The target was the ChsH2 C-terminal OB-fold domain-containing protein from bacteria.

Target sequence: MPEDFDRADCFTVEGKMALPYTYFAGKVGSRFITTLRDQKKILGVKCKTCNKVFVPPRQTCALCMEDVRENWVELKNEGEVTNYTVVRYDDRHLPRKAPFILAMVKLAGADTPMVHILEGIRPEKVKIGLKVKPVFAKEPTNTILDIDHFEPL

Starting minibinder sequence: SMEEMLEAAIAELDRELKKQGVSEEEREEMMRDMRAYAEHLSKAMNIKDEDTFEQLLFFLLAMFLS

The predicted pose of the binder on its target:
Amino acid sequence: MPEDFDRADCFTVEGKMALPYTYFAGKVGSRFITTLRDQKKILGVKCKTCNKVFVPPRQTCALCMEDVRENWVELKNEGEVTNYTVVRYDDRHLPRKAPFILAMVKLAGADTPMVHILEGIRPEKVKIGLKVKPVFAKEPTNTILDIDHFEPL
Amino acid sequence: SMEEMLEAAIAELDRELKKQGVSEEEREEMMRDMRAYAEHLSKAMNIKDEDTFEQLLFFLLAMFLS
């Protein structure tokens, strides 16, 4: 029984080594968030096989299915809007009062977009290809919201 | 699948809220809200691939857990 090995290992000393699950249970890794919070730097991961750069980072390459968590690269603090929507409804969990702009932003050097808030421009002026830069939060949130929003260059 | 990814993200939300001591009633409301946001925003931004949908879910988790 595979469970027997897990129980035995956990019973002895493995408790400290067996369950790193809290740090990686579908969340962006702690290195990404602490680097963002502390250094105002946006990290991604690069697949060594296909060279695709994922931002935010992920555990496996979507094309190669290889583990890419350890191949960190730093992205430039500039990007462009690849899509957007105007959120016109209020809800207590939304980070802004409506209307606000939610955009897909592709950072220079990345092959995937990020989803984040866009400010500093009226909704009717937004277009695909708009050049943007991150504005970092002044108070730590320990989430992707340590980028407070993106704004036009 | 995007449905499986959404349910995994919802399960993560529930686990973290439970650790924080959030009531079952509030957790159920937040899970419903996250599903609604994921559905509405993915349609609004024409998200059709799993990689981009995962980024939306990551952003939503940050919103609900911050």

All the structures and effects described here came from computational prediction, not measurement, and may not reflect real binding.

## Candidate 1: M45H and N46Q

M45H and N46Q together were predicted to favor binding to the target. In the binder's second helix, Met45 had made a backbone hydrogen bond to the target's Asn83 and lain against Thr85, Leu102 and Met104. Histidine kept that bond and rested on target Asn83, Tyr84, Thr85 and Met104, while loop position 46 had no lasting contact either way.

The binder also shifted, bringing its Met63 against target Phe100 but losing the hydrogen bond from its Tyr37 to target Asp91. Neither substitution could be credited alone, and both were carried forward.

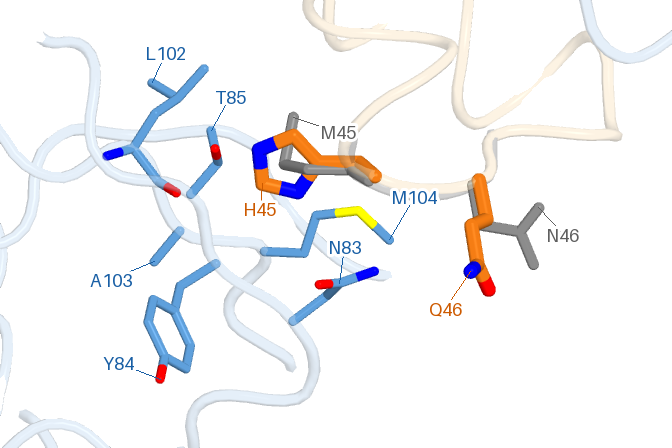
M45H and N46Q are shown near target Asn83, Tyr84, Thr85 and Met104, with the old binder laid onto the new pose, old side chains gray, new ones orange and target residues blue. Each close-up shows one of several predicted models, with close polar atoms joined by dashes; a bond that most other predictions lack is treated as absent in the text.

## Candidate 2: E39F, L56F and L57F

For the variant with E39F, L56F and L57F, predicted affinity fell sharply relative to the best design so far. Of these binder positions, only Leu56 had touched the target, at Val115. No reliable bound arrangement emerged, so there were no new contacts to interpret. The bulky rings may have disturbed the binder's own helix packing, and they were dropped.

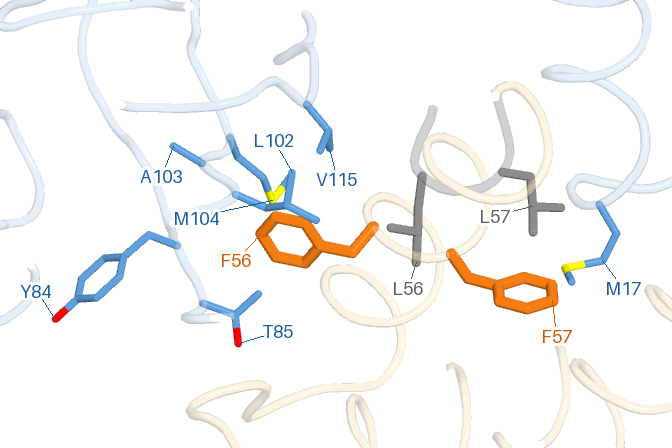
L56F and L57F are shown with target Leu102, Met104 and Val115.

## Candidate 3: Y37W, D49E and F64L

Applying Y37W, D49E and F64L yielded a much looser binder in the prediction. Tryptophan at binder position 37 met the same target residues as tyrosine had: Tyr89, Asp91 and Leu94. Leucine at 64 kept target His93 but lost Leu94, and position 49 stayed off the interface. The binder moved, and its His45 left target Met104. A larger ring at one site and a smaller side chain at another may have unsettled the fit. None was kept.

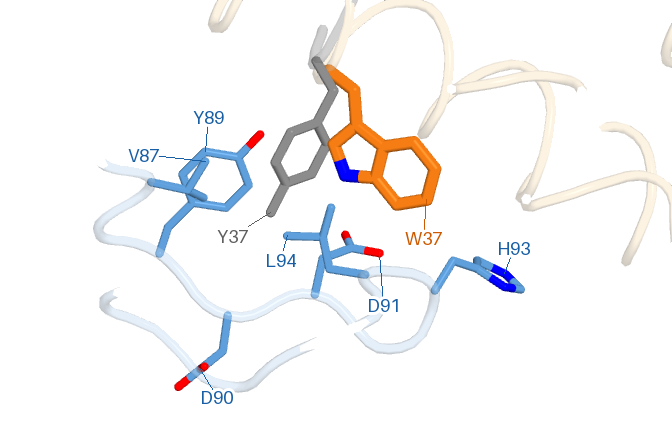
Y37W is shown beside target Tyr89, Asp91 and Leu94.

## Candidate 4: E29D, R35A and I47N

The E29D, R35A and I47N substitutions greatly reduced predicted affinity for the target. Binder Glu29 had formed a salt bridge with target Arg92, which the shorter aspartate did not reproduce. Binder Ile47 had rested on target Met104, which the polar asparagine only grazed. Position 35 made no steady contact.

As the pose shifted, the salt bridge from binder Asp51 to target Arg58 also disappeared. Lost charge pairing and lost hydrophobic contact were both plausible causes, and the set was discarded.

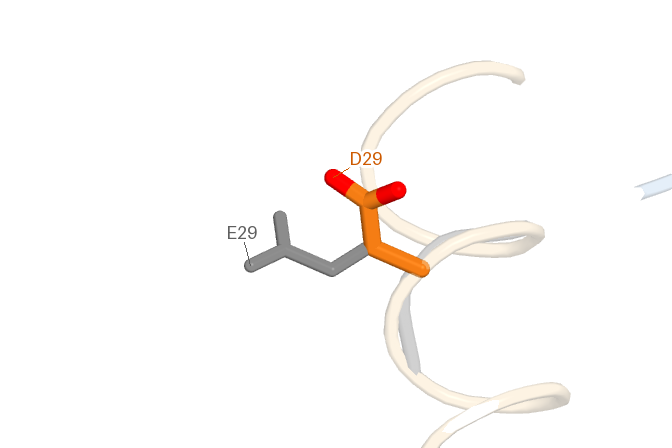
E29D is shown with the old binder laid onto the new pose and no target residue near enough to draw.

## Candidate 5: L61A

L61A, in the binder's third helix, was predicted to strongly disfavor binding. Leucine had lain against target Tyr21, whereas alanine made no stable contact. The binder shifted, and its Phe58 lost Tyr21 too, although its Leu65 picked up target Phe24. This lone substitution suggested that leucine's bulk helped seat the helix, either directly or by supporting the binder's fold. Leucine stayed.

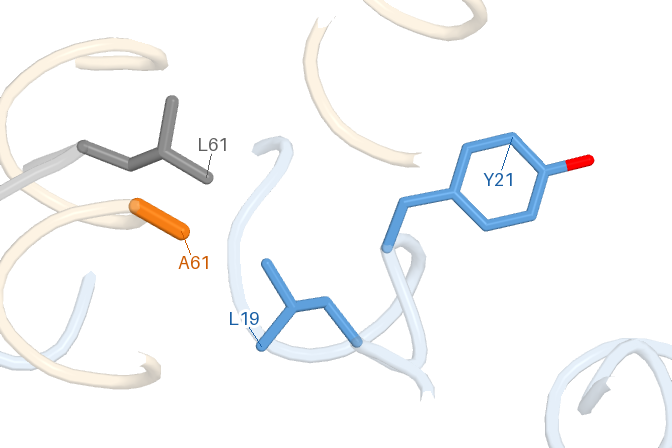
L61A is shown next to target Leu19 and Tyr21.

## Candidate 6: F58M

With F58M on the binder, computed affinity increased relative to the best design so far. Phenylalanine had touched target Tyr21, Phe24, Pro56 and Ile144, and methionine retained only Tyr21 and Phe24. Binder Glu54 also lost a salt bridge to target Arg58. These losses did not explain the gain, though a flexible side chain may have fitted this setting more easily than a rigid ring. F58M was carried forward.

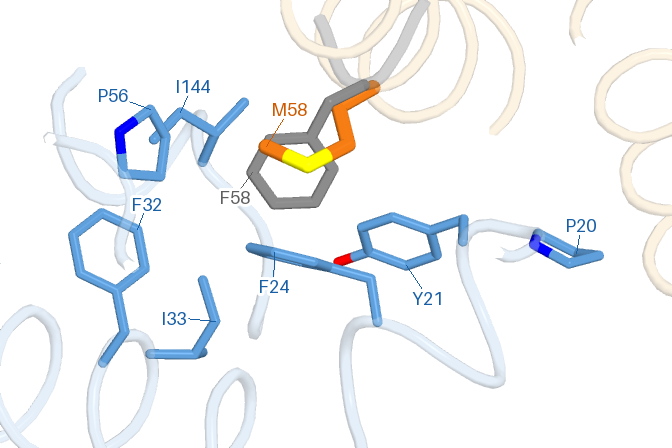
F58M is shown among target Tyr21, Phe24, Pro56 and Ile144.

## Candidate 7: E16Q and L41F

E16Q and L41F, applied together, gave a binder expected to hold the target far more loosely. Binder position 16 was out of contact throughout. At 41, phenylalanine kept leucine's contact with target Leu102 and added Val87, but nearby binder His45 lost a hydrogen bond it had by then formed to the Leu102 backbone. The ring may have crowded this patch despite touching more of it. The pair was dropped.

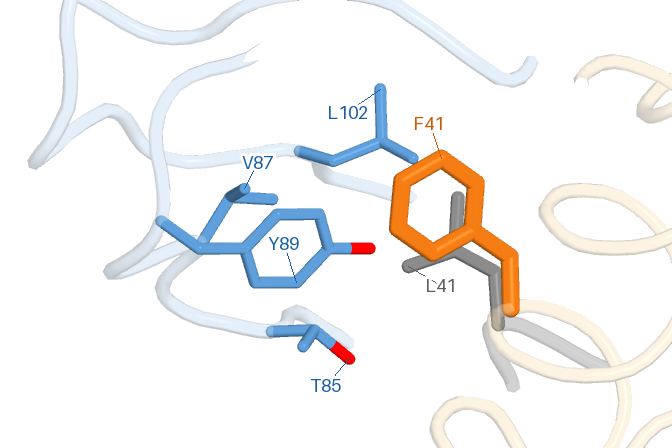
L41F is shown with target Thr85, Val87 and Leu102.

## Candidate 8: R15H and E54D

The R15H and E54D substitutions markedly reduced modelled affinity. Binder position 15 had no steady partner. Binder Glu54 had only brushed target Phe24, and aspartate formed a salt bridge with target Arg58 instead. However, the pose moved, separating binder Glu26 and Asp33 from target His93 and Asp91, and breaking the hydrogen bond from binder His45 to target Thr85. The new charge pair apparently did not compensate, and neither substitution was kept.

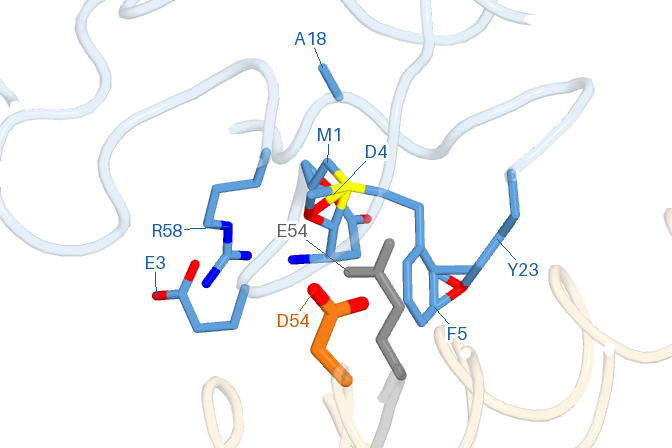
E54D is shown near target Tyr23 and Arg58.

## Candidate 9: F59L

F59L had an essentially neutral influence on predicted binding. At this site in the binder's third helix, leucine preserved contact with target Leu102, Val115 and His116 but lost Ile117. Meanwhile, binder Gln55 settled against target Val115 and hydrogen-bonded to its backbone, perhaps offsetting the loss. An aromatic ring seemed unnecessary here, but the best design so far was unchanged.

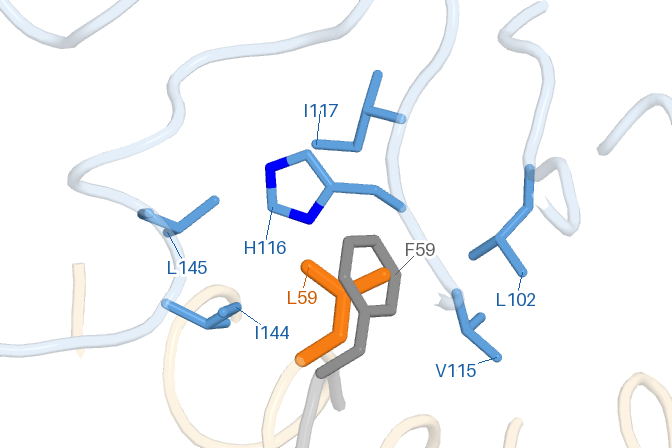
F59L is shown facing target Leu102, Val115, His116 and Ile117.

## Candidate 10: S1A, E29D and A62S

The variant carrying S1A, E29D and A62S had far lower predicted affinity than the best design so far. Binder Ser1 had lacked a steady contact, Glu29 had paired with target Arg92, and Ala62 had nestled against target Thr143 and Leu145. The candidate could not be placed confidently on the target. Shortening the acid or adding a hydroxyl beside a hydrophobic residue could each have contributed, and all were discarded.

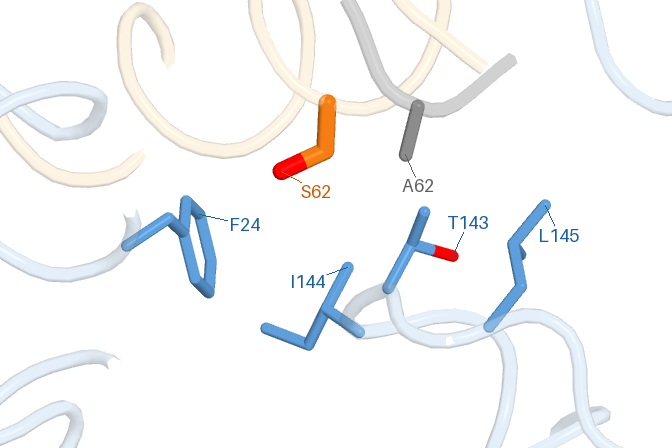
A62S is shown alongside target Thr143, Ile144 and Leu145.

## Candidate 11: S1G

S1G yielded a binder predicted to be about equivalent to the best design so far. Serine at the binder's N-terminus had no regular partner, and glycine merely skimmed target Phe11. That side chain appeared to contribute little, and the substitution was not adopted.

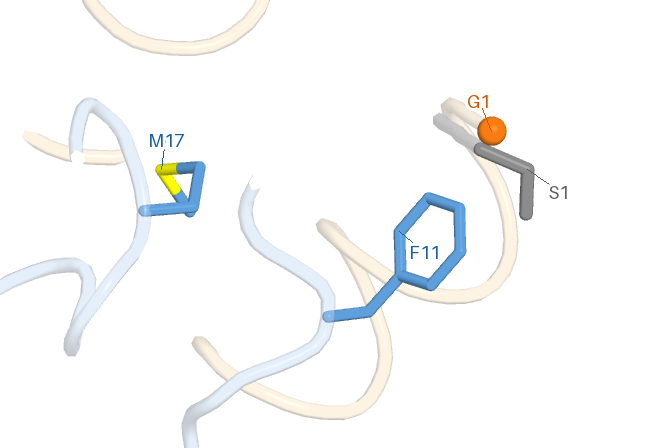
S1G is shown near target Phe11 and Met17.

## Candidate 12: L41E and D51Y

The L41E and D51Y substitutions severely reduced computed affinity. The binder took up a different pose. Its position 41 left target Leu102 and scarcely reached Asn83, while tyrosine at 51 traded the salt bridge with target Arg58 for packing against Tyr23, Phe24, Pro56 and Arg58. Putting a charge at a hydrophobic contact while removing one from a charge pair probably undermined the original fit. Both were dropped.

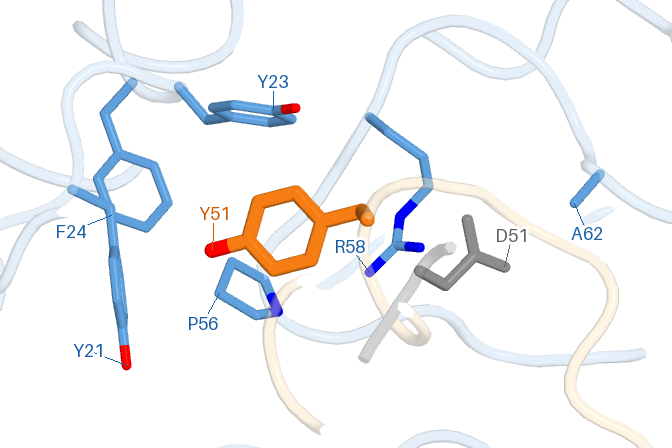
D51Y is shown with target Tyr23, Phe24, Pro56 and Arg58.

## Candidate 13: Q20R, H45M and F59L

Q20R, H45M and F59L together were expected to favor binding. Binder position 20 made no lasting contact before or after. Restoring methionine at 45 gave up histidine's hydrogen bonds to target Thr85 and the Leu102 backbone, but kept the backbone bond to Asn83 and packing on Tyr84, Thr85, Leu102 and Met104. Binder Leu59 retained target Val115 and His116 while losing Leu102 and Ile117, and binder Gln55 moved against Val115.

F59L alone had been neutral, so the gain presumably involved the other substitutions or the combination. All three were carried forward.

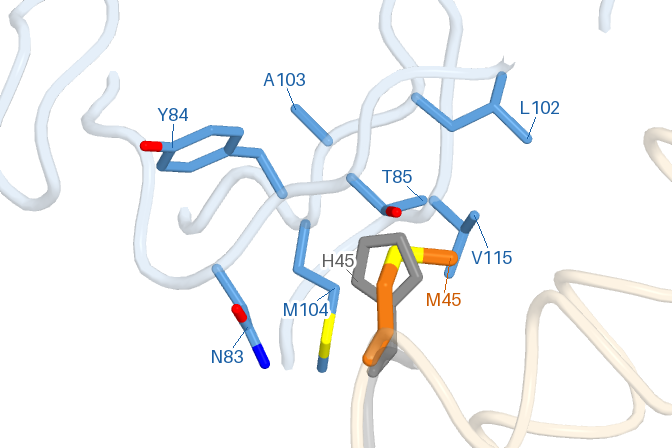
H45M is shown with target Asn83, Tyr84, Thr85, Leu102 and Met104.

## Candidate 14: S1L, E4L and F64L

With S1L, E4L and F64L, predicted affinity decreased relative to the best design so far. Binder positions 1 and 4 had been free of steady contacts; now Leu1 lay against target Arg58, and Leu4 brushed target Phe24, Ala25 and Gln59. Binder Phe64 had rested on target His93 and Leu94, which leucine hardly reached.

The pose shifted, costing binder Tyr37 a hydrogen bond to the backbone of target Tyr89. As in candidate 3, the ring at 64 may have been missed, though it was never removed alone. The set was not kept.

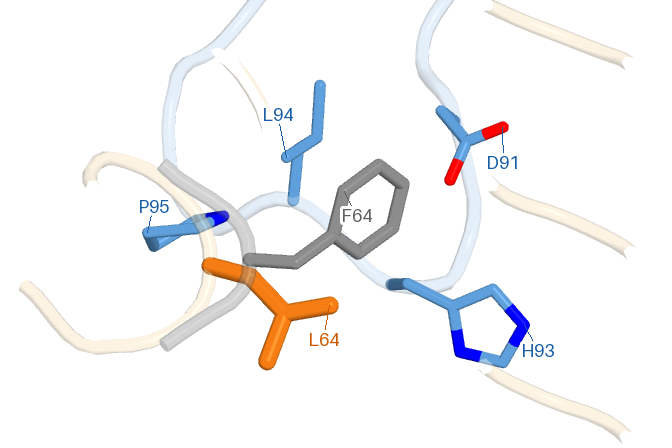
F64L is shown beside target His93, Leu94 and Pro95.

## Candidate 15: M5A, A44M and L56M

M5A, A44M and L56M produced a binder modelled as roughly equal to the best design so far. Alanine at binder position 5 gave up methionine's contact with target Tyr21. Met44 touched target Thr85 as alanine had, and Met56 sat more fully against target Val115, although binder Gln55 lost its packing there. Gains and losses may have cancelled, and nothing was carried forward.

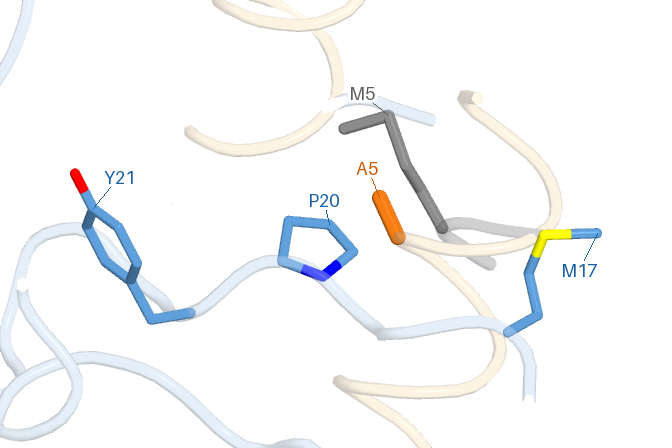
M5A is shown near target Pro20 and Tyr21.

## Candidate 16: L59V

The L59V substitution was about neutral for predicted affinity. Valine kept target Val115 and His116 and added Ile144. Elsewhere, binder Thr52 gained target Met104 while binder Met63 lost target Phe100. Position 59 thus seemed to accept hydrophobic side chains of quite different sizes. Leucine remained.

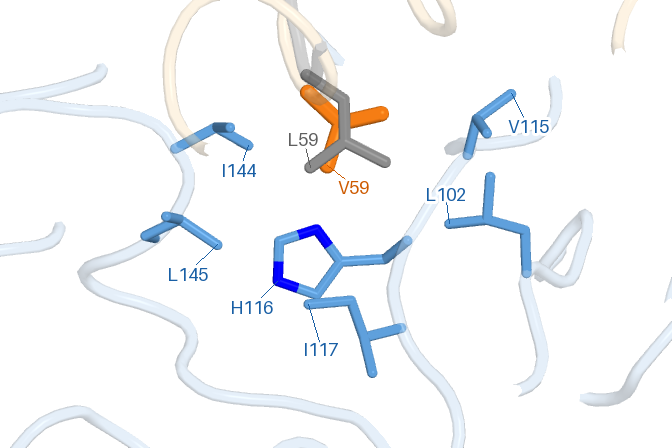
L59V is shown with target Val115, His116 and Ile144.

## Candidate 17: A44R and M58F

A44R and M58F had little combined influence on predicted binding. Binder Arg44 kept the packing on target Thr85 and added a hydrogen bond to it. The returning phenylalanine at 58 lay against target Tyr23 and Phe24, whereas methionine had touched Tyr21. Either the arginine offset a cost from the ring, or methionine's earlier advantage depended on its surroundings. Neither was adopted.

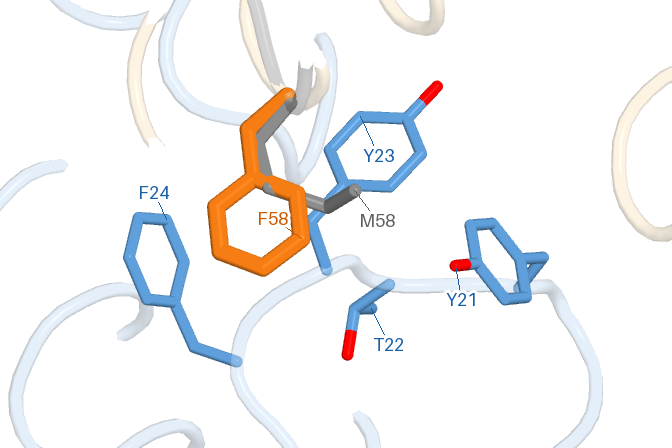
M58F is shown with target Tyr21, Tyr23 and Phe24.

## Candidate 18: E12Y and M58E

For the E12Y and M58E variant, computed affinity roughly matched the best design so far. Binder Glu12 had rested on target Pro20, while tyrosine only grazed Leu19. Glutamate at binder position 58 preserved the contact with target Tyr21. Its flexible carbon chain may have stood in for methionine's, suggesting that the site was not strictly hydrophobic. The pair was not retained.

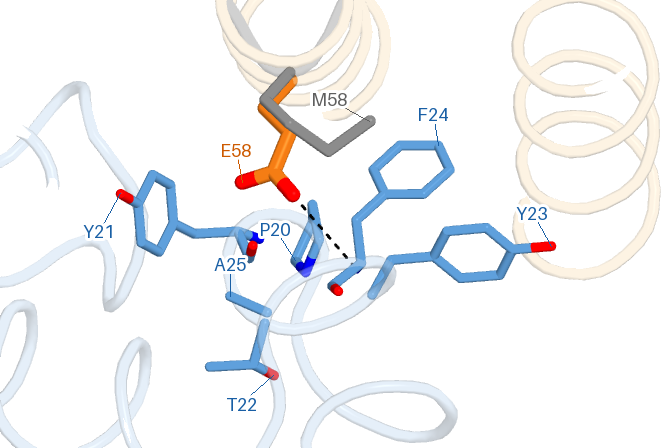
M58E is shown near target Pro20, Tyr21 and Phe24.

## Candidate 19: A8Q and Y37F

Applying A8Q and Y37F left the binder about equivalent to the best design so far in predicted affinity. Binder Gln8 reached target Leu19, where alanine had made no steady contact. Binder Phe37 lost tyrosine's hydrogen bond to the backbone of target Tyr89 but still lay against Tyr89, Asp91 and Leu94. The ring seemed to matter more than its hydroxyl, unless Gln8 masked a loss. Neither was kept.

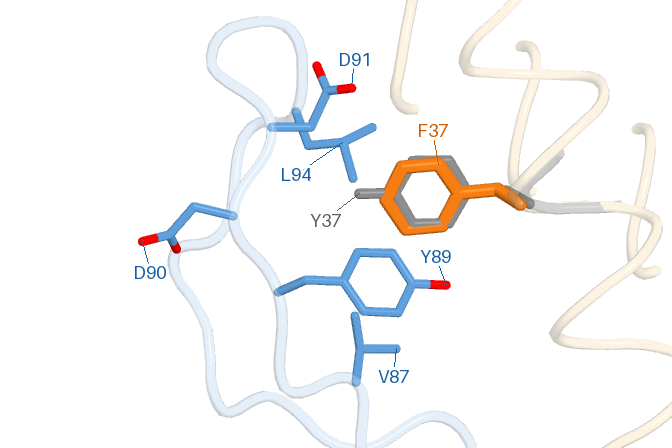
Y37F is shown beside target Tyr89, Asp91 and Leu94.

## The resulting design

The best design overall was candidate 13, which differed from the start by Q20R, N46Q, F58M and F59L. It was predicted to bind far better than the starting design, with a confidently modelled interface.

Final sequence: SMEEMLEAAIAELDRELKKRGVSEEEREEMMRDMRAYAEHLSKAMQIKDEDTFEQLLMLLLAMFLS

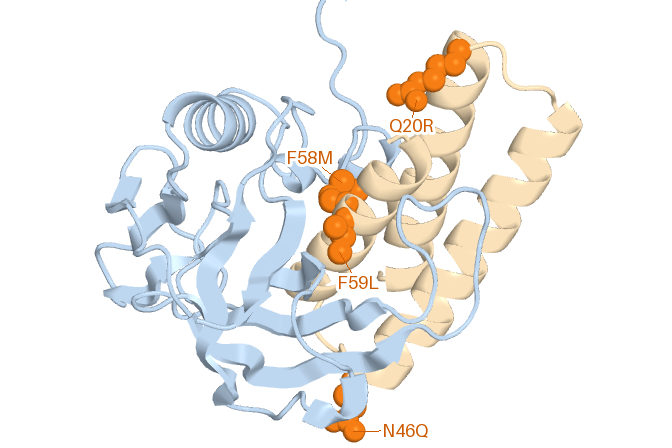
The whole final complex is shown with the target pale blue, the binder pale orange and the side chains that differ from the start as orange spheres.

## What this target wanted

The predictions favored a largely hydrophobic face on the binder's second and third helices. Binder Leu41 and Met45 covered the target strands around Thr85, Leu102 and Met104, with histidine also workable at 45. Binder Gln55 hydrogen-bonded to the backbone of target Pro113 and Val115, and binder Ala62 fitted against target Thr143 and Leu145. Tyrosine or phenylalanine at binder position 37, together with Met63 and Phe64, engaged the target loop from Tyr89 to Pro95. Around this face, the favored designs paired binder Glu26 and Glu29 with target Arg92, and binder Asp51 with target Arg58.

There was latitude at binder position 59, where phenylalanine, leucine and valine all served, and at 58, where methionine gave the only predicted gain from a lone substitution.

The clearest thing to avoid was trimming binder Leu61 to alanine, even though Leu61 was not among the final target contacts. With less certainty, because they came in combinations, the predictions also disfavored aspartate at binder position 29, tryptophan at 37, a ring or a charge at 41, tyrosine at 51, serine at 62 and leucine at 64. Above all, they favored preserving the overall fit, since an extra contact or salt bridge did not by itself make a better design.